# Side-chain edits to a nanobody modelled against yeast YDL144C

A lone tryptophan stood out among the many charged, mostly acidic residues of the site studied on YDL144C, an uncharacterized protein of Saccharomyces cerevisiae. All complex structures and binding outcomes were computed rather than measured.

Target sequence: MSRILVIGAGGVGVITALSLWLKKESDVSLVVRSDYDRVLKHGYTIESCDYGRLEGWRPHHIYSSVEDAASAADNQGYNYIVVTTKNIIDGPVNSRVSNIIRPVLEKNKELHGPQLTTHILLVQNGIDIEKEIWAEFPREQYRYTVLSGIQLIGSTKIGSGHISQVGQDHLSCGAFDPQDAAAIQAANDFVRMYSNEGQNFVEFDPRVRYSRWKKLLYNAAINTSTALVGLDVPRCLEFGVNKKSTEIEVFHPAMREIIAIAASEGIIIEEEFITMFTEITRKKVFKPSMCVDCEKGQLMELEVILGNPIRIAKRNGVATPTLSILYNLLVLVQAKLKERKGLLKFDEKTATLVDE

Starting nanobody (VHH): EVQLVESGGGLVKPGGSLRLSCAASGFTFSSYAAAWFRQAPGKEREFVSAISSGGRTVYADSVKGRFTISRDNAKNSLYLQMNSLRAEDTAVYYCAAKYPKTYNEGQYDYWGQGTLVTVSS

Computed backbone of the complex, before any changes:
């Protein structure tokens, strides 16, 4: 029976833990930060279009921190670390994925040495998100694989210990390194442990990089635009000049730029997806996740969604006029959010940033 | 030995046409994505066009509608038909190939030596 630690207790993380728990093939632990006391005492209330209504639900174990999960007296080592937190690489250092997972990797190494391979599943948006793991954990010192989880789900934390899932759970799971046999096996095993026949849709992804670049069409064009203006997708489309300018002058050009960047990296995405992603939420009055994060006063996944592809574009000589404008305006929005959170201070007397 | 060898470069007048070829050897070309890049004097290398193993194509905006990428897997060859040439198309053109399961930085696995295209009166 695999021991799984899910890190992040937002809408995605809780539903991930629930799906694994329902399968009854895994020992499921969840890190629950701010809601820990509420969930310990009362459990979760979950309203799920896939899994039904649950009251008082808990996974097998809950912890208030990753450090507590790693240091638990009965910890026998985690086979999987599932990361569902936002990846804010321009945020506080302790929010970096490598720092978040380090206590578990160190404890697994202490308990098992080279005998336990730790499978790190990144259920986060963006591209190049695996590179920090490779850089921070040398393979001569650590035994691990890095897996990609692309989850398309409408799941939201609507209150302390309360989760509402209105979008069907779709997960694609694969290996970032498609030549790593252990990673491929671990991804297939995770698909089996996550699958609840007829209740969700989960598949092995043999082309992780393709899938992430494809999803980036939506994230880099629509998540970013809606976050910038604070509107849902239907409003962005209807409020455009002649009800057309948003898609013609913003969404489509941004998506074409992503396609060119991906192609400059040898990943060919079909142009038909520009229309598909423009239409998939045209009639759905909801705000994409980056827009929601911004409205909650939370930092955005700006670098992994826009910064990383723009850096690749500069290296490969791909023009990104639309993405660059979106990125630079959102850098200002991110700075505003950081200022409100006390992570950035501006001295109004000198009109300059304060160091520290 | 893996090789990509470009040919067909030369001098051409503005508005003219030129067809570049790239002969691949030493690997199973039909399984690879392939691309053209170019580098003008004093400028950084830039992406021109790519084609998947299955024939799907992508173009940089600066060449879209004027250039056509194609491949002949039976001949292990990649082509670039360049029409309506402009002075700014003057560059060394490089052929590149990538096996889809390779994730290294720099992204294309094999590169040719380049062929010079000069667009001038």
């Amino acid at each position: 029976m695999s021991r799984i630690l899910v890190i992040g207790a937002g809408g995605v993380g809780v539903i991930t833990a629930l799906s694994l728990w329902l399968k009854k093939e895994s020992d499921v632990s969840l890190v629950v930060r701010s809601d820990y006391d509420r969930v310990l005492k009362h459990g979760y209330t979950i309203e799920s279009c896939d899994y039904g209504r649950l009251e008082g639900w808990r996974p097998h174990h809950i912890y208030s921190s990753v450090e507590d999960a790693a240091s638990a007296a009965d910890n026998q080592g985690y086979n999987y670390i599932v990361v569902t937190t936002k990846n804010i690489i321009d945020g506080p250092v302790n929010s970096r994925v490598s720092n978040i997972i380090r206590p578990v990797l160190e404890k697994n190494k202490e308990l098992h040495g080279p005998q336990l391979t730790t499978h790190i599943l990144l259920v986060q948006n963006g591209i190049d998100i695996e590179k920090e793991i490779w850089a921070e954990f040398p393979r001569e010192q650590y035994r691990y694989t890095v897996l990609s989880g692309i989850q398309l789900i409408g799941s939201t934390k609507i209150g302390s210990g309360h989760i509402s899932q209105v979008g069907q759970d779709h997960l694609s799971c694969g290996a970032f390194d498609p030549q790593d046999a252990a990673a491929i096996q671990a991804a297939n095993d995770f698909v089996r442990m996550y699958s609840n026949e007829g209740q969700n849709f989960v598949e092995f992804d043999p082309r992780v990089r393709y899938s992430r670049w494809k999803k980036l069409l939506y994230n880099a064009a629509i998540n970013t635009s809606t976050a910038l203006v604070g509107l849902d997708v239907p409003r962005c489309l209807e409020f455009g000049v002649n009800k057309k300018s948003t898609e013609i002058e913003v969404f489509h050009p941004a998506m074409r730029e992503i396609i060119a960047i991906a192609a400059s990296e040898g990943i060919i995405i079909e142009e038909e997806f520009i229309t598909m992603f423009t239409e998939i939420t045209r009639k759905k009055v909801f705000k994409p996740s980056m827009c929601v994060d911004c409205e909650k006063g939370q930092l955005m996944e700006l670098e992994v969604i826009l910064g990383n592809p723009i850096r690749i574009a500069k290296r490969n000589g791909v023009a990104t006029p639309t993405l660059s404008i979106l990125y630079n305006l959102l850098v200002l929005v991110q700075a505003k959010l950081k200022e409100r959170k006390g992570l950035l201070k501006f001295d109004e007397k000198t009109a300059t940033l304060v160091d520290e | 030995e893996v090789q990509l060898v470009e040919s067909g470069g030369g001098l051409v007048k503005p508005g003219g046409s030129l067809r570049l070829s790239c002969a691949a050897s030493g690997f199973t070309f039909s399984s690879y994505a392939a691309a053209w890049f170019r580098q003008a004097p004093g400028k950084e290398r830039e992406f021109v066009s790519a084609i998947s193993s299955g024939g799907r194509t992508v173009y940089a905006d600066s060449v879209k509608g004027r250039f056509t990428i194609s491949r002949d897997n039976a001949k292990n060859s990649l082509y670039l038909q360049m029409n309506s040439l402009r002075a700014e198309d003057t560059a060394v053109y490089y052929c590149a190939a990538k096996y889809p399961k390779t994730y290294n930085e720099g992204q294309y696995d094999y590169w040719g030596q380049g062929t010079l295209v000069t667009v001038s009166s």

Numbering ran sequentially along each chain, not by an antibody scheme. In the starting model, binder framework residue F47 and CDR2 residue V58 met the target helix carrying A263, while CDR3 reached toward target K131, P178 and R209. A script chose the binder edits, and each trial was compared with the best design so far, called the baseline.

## 1. E105H

E105H replaced a CDR3 glutamate that formed a salt bridge with target K131. Predicted engagement of the target by the variant persisted essentially unchanged, and the edit was dropped. The histidine rested against target K131 and W134, so ring packing may have offset the lost charge pair.

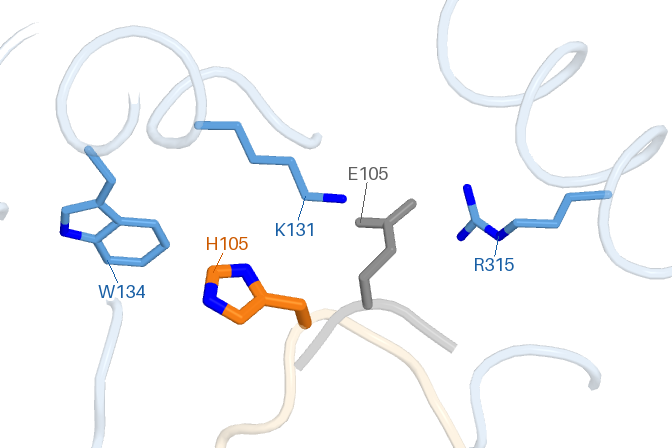
E105H is shown with the old side chain gray, the new one orange, and target K131, W134 and R315 blue. In every panel, a dashed line is a polar contact in that particular model; the discussion ignores those that don't recur across predictions.

## 2. N104D+E105W

In CDR3, N104 had only grazed target R209, while E105 paired with target K131. What N104D+E105W produced was much weaker predicted binding, and the baseline stood.

Binder D104 made a backbone hydrogen bond to target R209 and touched I267, and the tryptophan lay against target K131 and W134. These contacts did not explain the loss. A carboxylate at 104 may have suited this acidic site poorly, but neither edit was tested alone.

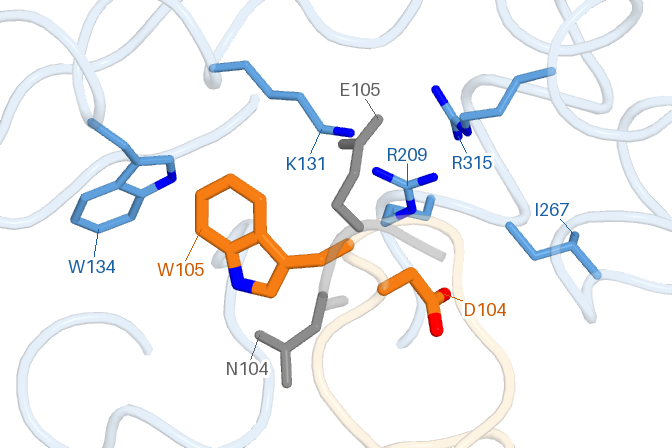
N104D+E105W is shown with target K131, W134, R209, I267 and R315.

## 3. N104K+E105W+Y108W

The same two positions were edited along with CDR3 residue Y108, which hydrogen-bonded to the backbone of target A263 and covered S264 through G266. With N104K+E105W+Y108W present, the binder's modelled hold stayed about level, and the edits were not kept.

Binder K104 made a backbone hydrogen bond to target R209, and W105 bonded to target E130 while contacting K131 and W134. Binder W108 covered the same stretch as the tyrosine but bonded to the backbone of target S264. One aromatic ring apparently stood in for another, although opposing effects could also have cancelled.

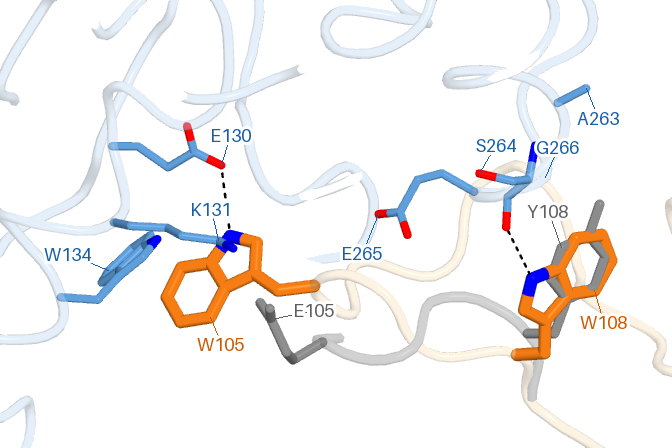
E105W and Y108W are shown with target E130, K131, W134 and A263 through G266.

## 4. E105W+Q107E

This trial replaced E105, the partner of target K131, and CDR3 residue Q107, which leaned on target E265. Predicted engagement by the variant waned sharply, and it was discarded.

Binder E107 held no stable contact, and W105 only skimmed target E130, W134, R209 and E265. Repulsion between the new glutamate and target E265 plausibly displaced the loop, though the edits were not separated.

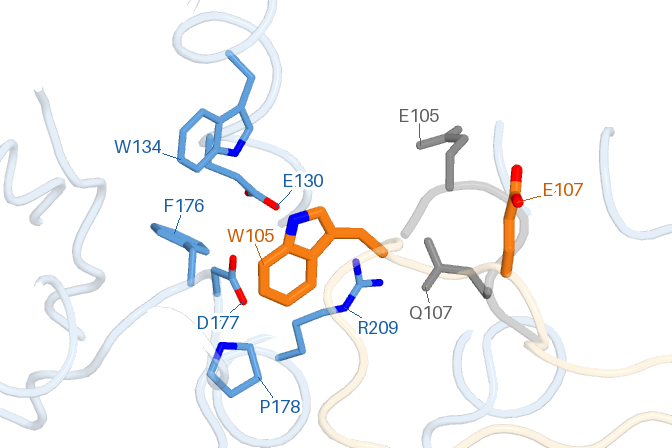
E105W+Q107E is shown with the old binder overlaid on the new pose, near target E130, W134, F176 and R209.

## 5. A33V+G106H

A33 in CDR1 had only brushed target G266, and G106 in CDR3 had no lasting contact. What A33V+G106H produced was tighter predicted binding, and the variant became the baseline.

Binder V33 settled against target G266 and I268, whereas H106 found no steady partner and binder Y103 lost contact with target F176. The branched valine may have filled a small nonpolar gap, and replacing glycine may have stiffened CDR3. The gain could not be assigned to either alone.

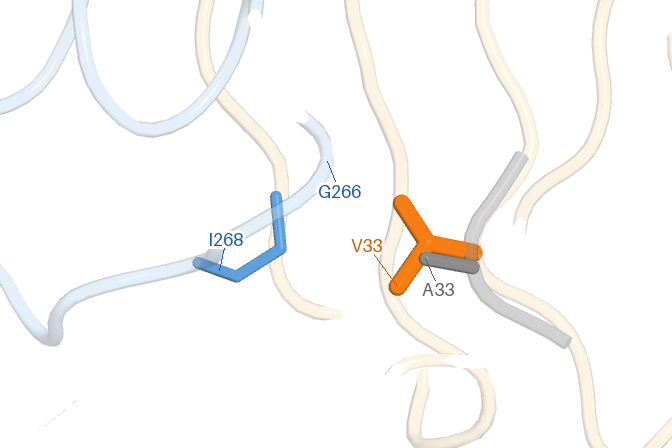
A33V is shown with target G266 and I268.

## 6. A60V+K98R+E105Y+Y108W

In this baseline, neither framework A60 nor E105 touched the target consistently. CDR3 residue K98 lay on target E265 and G266, near the like-charged R209. Binder Y108 bonded to the backbone of target A263 and contacted S264 and G266. With all four edits present, the modelled hold tightened slightly, and they were carried forward.

Binder Y105 hydrogen-bonded to target D128 and E130 and rested on K131. Binder R98 and W108 bonded to the backbones of target E265 and S264, respectively, while V60 made no stable contact. Binder H106 gained hydrogen bonds to target D128 and E265, although binder F37 and Q107 lost packing. Supplying donors to this oxygen-rich surface probably helped, but no edit was isolated.

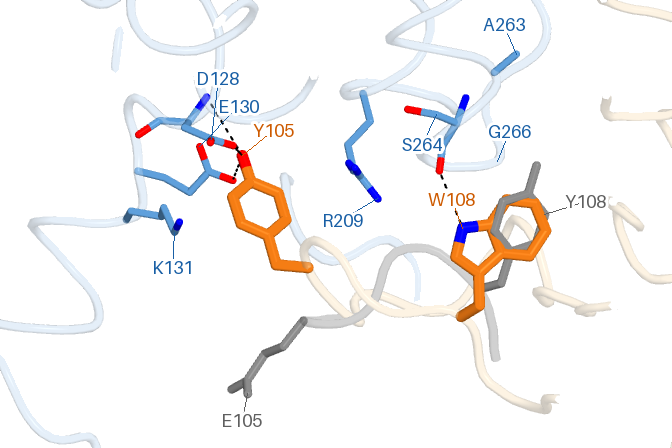
E105Y and Y108W are shown with target D128, E130, K131, A263, S264 and G266.

## 7. S31D

S31D altered a CDR1 serine with no regular target partner. Predicted engagement persisted at about the same level, and the serine was retained. The aspartate likewise made no steady contact, which probably explained the tolerance. Elsewhere, binder P100 gained a backbone hydrogen bond to target R209, and binder R56 lost its salt bridge to target E272.

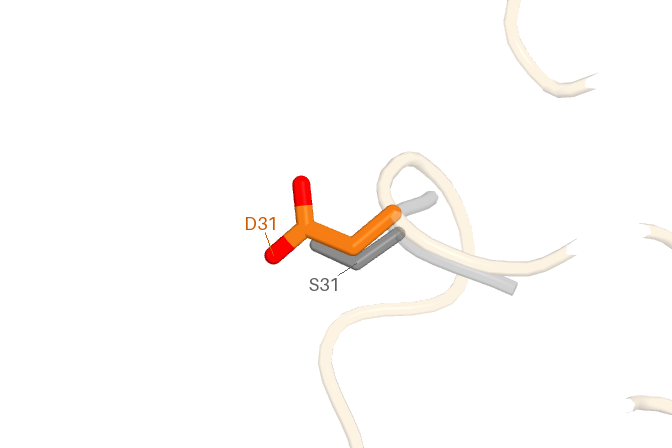
S31D is shown with no target residue near enough to draw.

## 8. N104R

N104R replaced an asparagine that by now had no persistent contact. What it produced was essentially unaltered predicted binding, and the baseline stayed. The arginine only grazed target R209, so its charge apparently found no acidic partner. Binder K101 gained packing against target P178 and Q179, while the links from binder R56 to target E272 and binder H106 to target D128 lapsed.

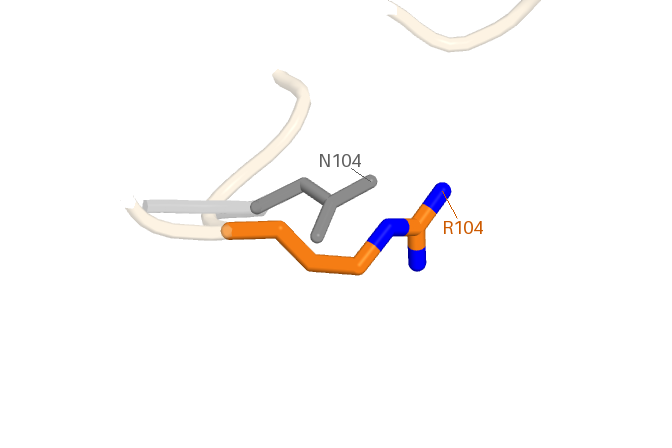
N104R is shown with no target residue close enough to include.

## 9. N104R+Y105W

N104R was combined with an edit of Y105, which bonded to target D128 and E130 and touched K131. With both present, the modelled hold remained much the same, and neither was adopted.

Binder W105 kept a hydrogen bond to target E130 and lay against E130, K131 and W134, while R104 again only brushed target R209. The broader ring may have compensated for the hydrogen bonds lost to target D128.

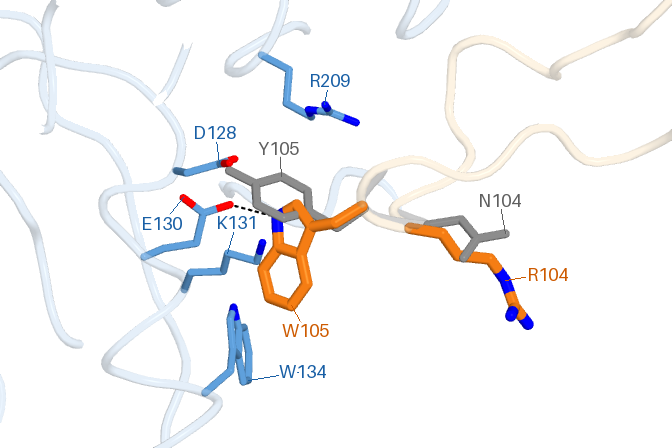
N104R+Y105W is shown with target D128, E130, K131, W134 and R209.

## 10. Y99N+N104K+Y105W

Of these CDR3 residues, Y99 and N104 lacked stable contacts, while Y105 engaged target D128, E130 and K131. Predicted engagement by the variant intensified slightly, making it the baseline.

Binder N99 had no steady partner, K104 skimmed target R209, and W105 rested on target D128 and K131 without the tyrosine's hydrogen bonds. Binder T102 newly touched target Q179. The contacts did not clearly explain the gain, which might have reflected a change in loop shape.

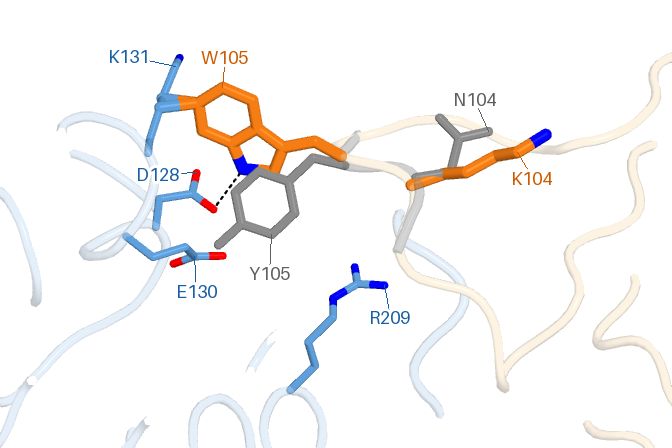
N104K and Y105W are shown with target D128, E130, K131 and R209.

## 11. Y103M

CDR3 residue Y103 sat among target E130, W134, F176, D177, P178 and R209, hydrogen-bonding to the first two. What Y103M produced was slightly weaker predicted binding, so the tyrosine was kept.

Methionine touched the same residues but made neither hydrogen bond, and the salt bridge from binder K64 to target E271 also disappeared. The small penalty suggested that filling this pocket did much of the work, with the phenol adding a modest benefit.

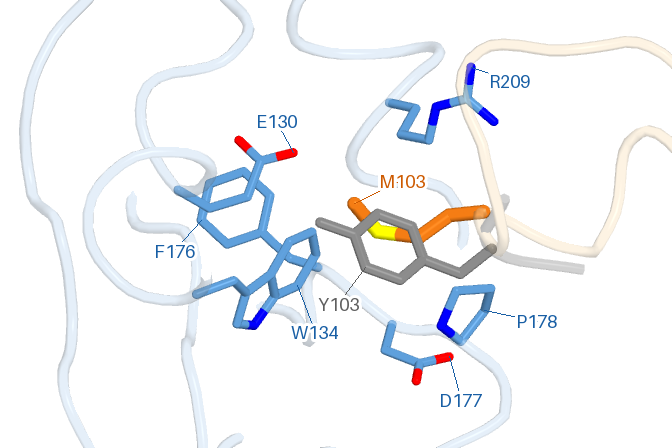
Y103M is shown with target E130, W134, F176, D177, P178 and R209.

## 12. G54E+R98K+K104R

G54 in CDR2 had no consistent contact, R98 now merely lay near target R209, and K104 grazed that same arginine. With the three edits present, the modelled hold was about unchanged, and the baseline stood.

Binder K98 bonded to the backbone of target E265, R104 made a backbone hydrogen bond to target R209, and E54 found no partner. The basic swaps preserved charge, and any benefit may have been offset by loss of the salt bridge between binder R56 and target E272.

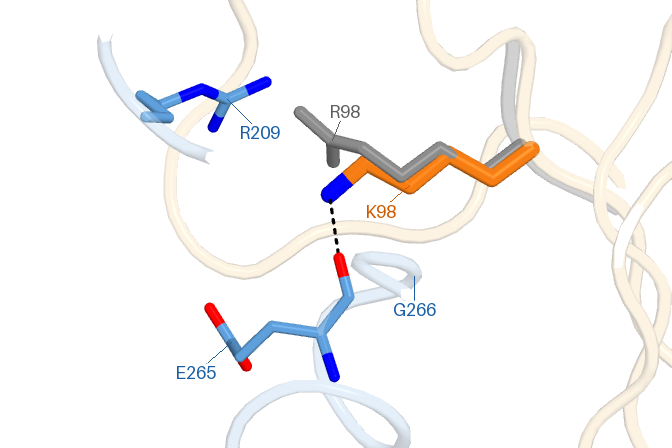
R98K is shown with target R209, E265 and G266.

## 13. S31D+R98K+K104R

The two swaps near target R209 were repeated with an edit of the unengaged S31. Predicted engagement persisted much as before, and the edits were dropped. Binder K98 again bonded to the backbone of target E265, R104 lightly touched target R209, and D31 remained unpartnered. Lysine and arginine thus appeared largely interchangeable here.

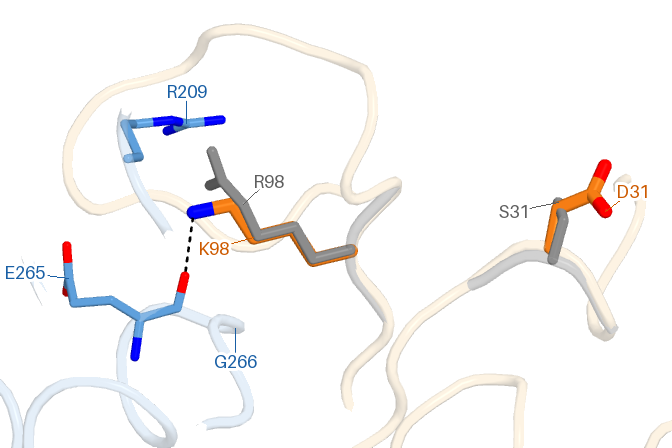
S31D and R98K are shown with target R209, E265 and G266.

## 14. S31D+K104R+W105Y

Binder S31 had no stable contact, K104 brushed target R209, and W105 lay on target D128 and K131. What these edits produced was practically unaltered predicted binding, and the baseline was retained. Binder Y105 contacted only target K131, while D31 and R104 behaved like their predecessors. Either aromatic ring seemed adequate at 105.

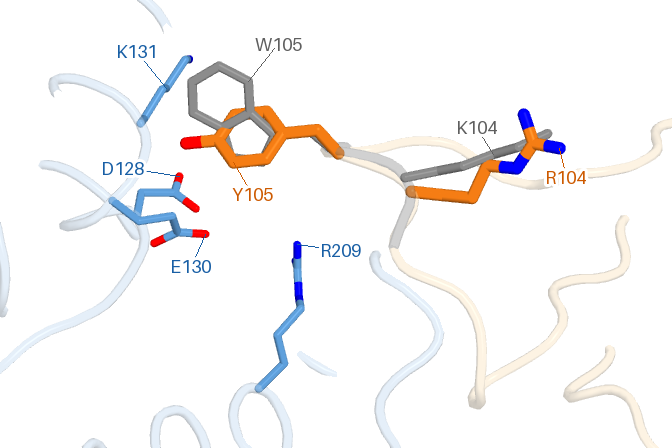
K104R and W105Y are shown with target D128, E130, K131 and R209.

## Final design and target preferences

The best design came from trial 10 and carried A33V+A60V+K98R+Y99N+N104K+E105W+G106H+Y108W. It was predicted to bind far better than the start, with a confidently modelled interface.

Final sequence: EVQLVESGGGLVKPGGSLRLSCAASGFTFSSYVAAWFRQAPGKEREFVSAISSGGRTVYVDSVKGRFTISRDNAKNSLYLQMNSLRAEDTAVYYCAARNPKTYKWHQWDYWGQGTLVTVSS

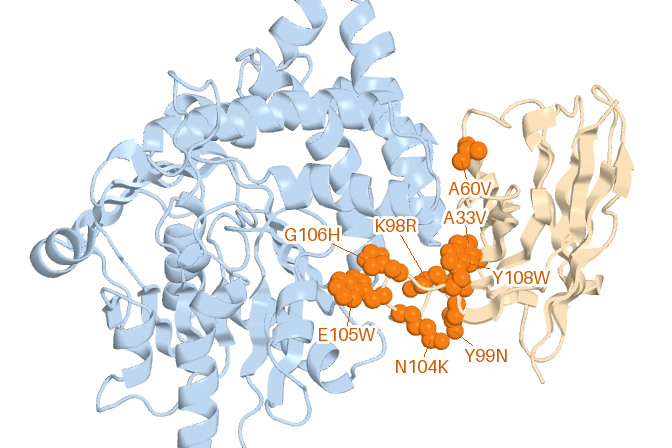
The final complex is shown with the target pale blue, the binder pale orange, and side chains differing from the start as orange spheres.

The predictions favored nonpolar packing around target A263, G266 and I268, supplied by binder V33, F47, V58 and W108. Binder R56 and K64 added salt bridges to target E272 and E271, respectively. Binder F47, V58, R56 and K64 were never edited, so their roles were inferred from contacts alone.

In CDR3, the predictions favored rings able to donate hydrogen bonds. Tyrosine at 103 filled the pocket beside target W134 and slightly outperformed methionine. Histidine at 106 ultimately bonded to target D128, E265 and R315, and tryptophan at 108 bonded to the backbone of target S264, although neither was tested alone. Binder position 105 accepted tryptophan or tyrosine, and 98 and 104 accepted lysine or arginine.

The models argued against acidic residues at binder 104 and 107, with the caveat that both large losses also included E105W, an edit tolerated in other combinations. Acids at binder 31 and 54, which made no steady contact, appeared neutral.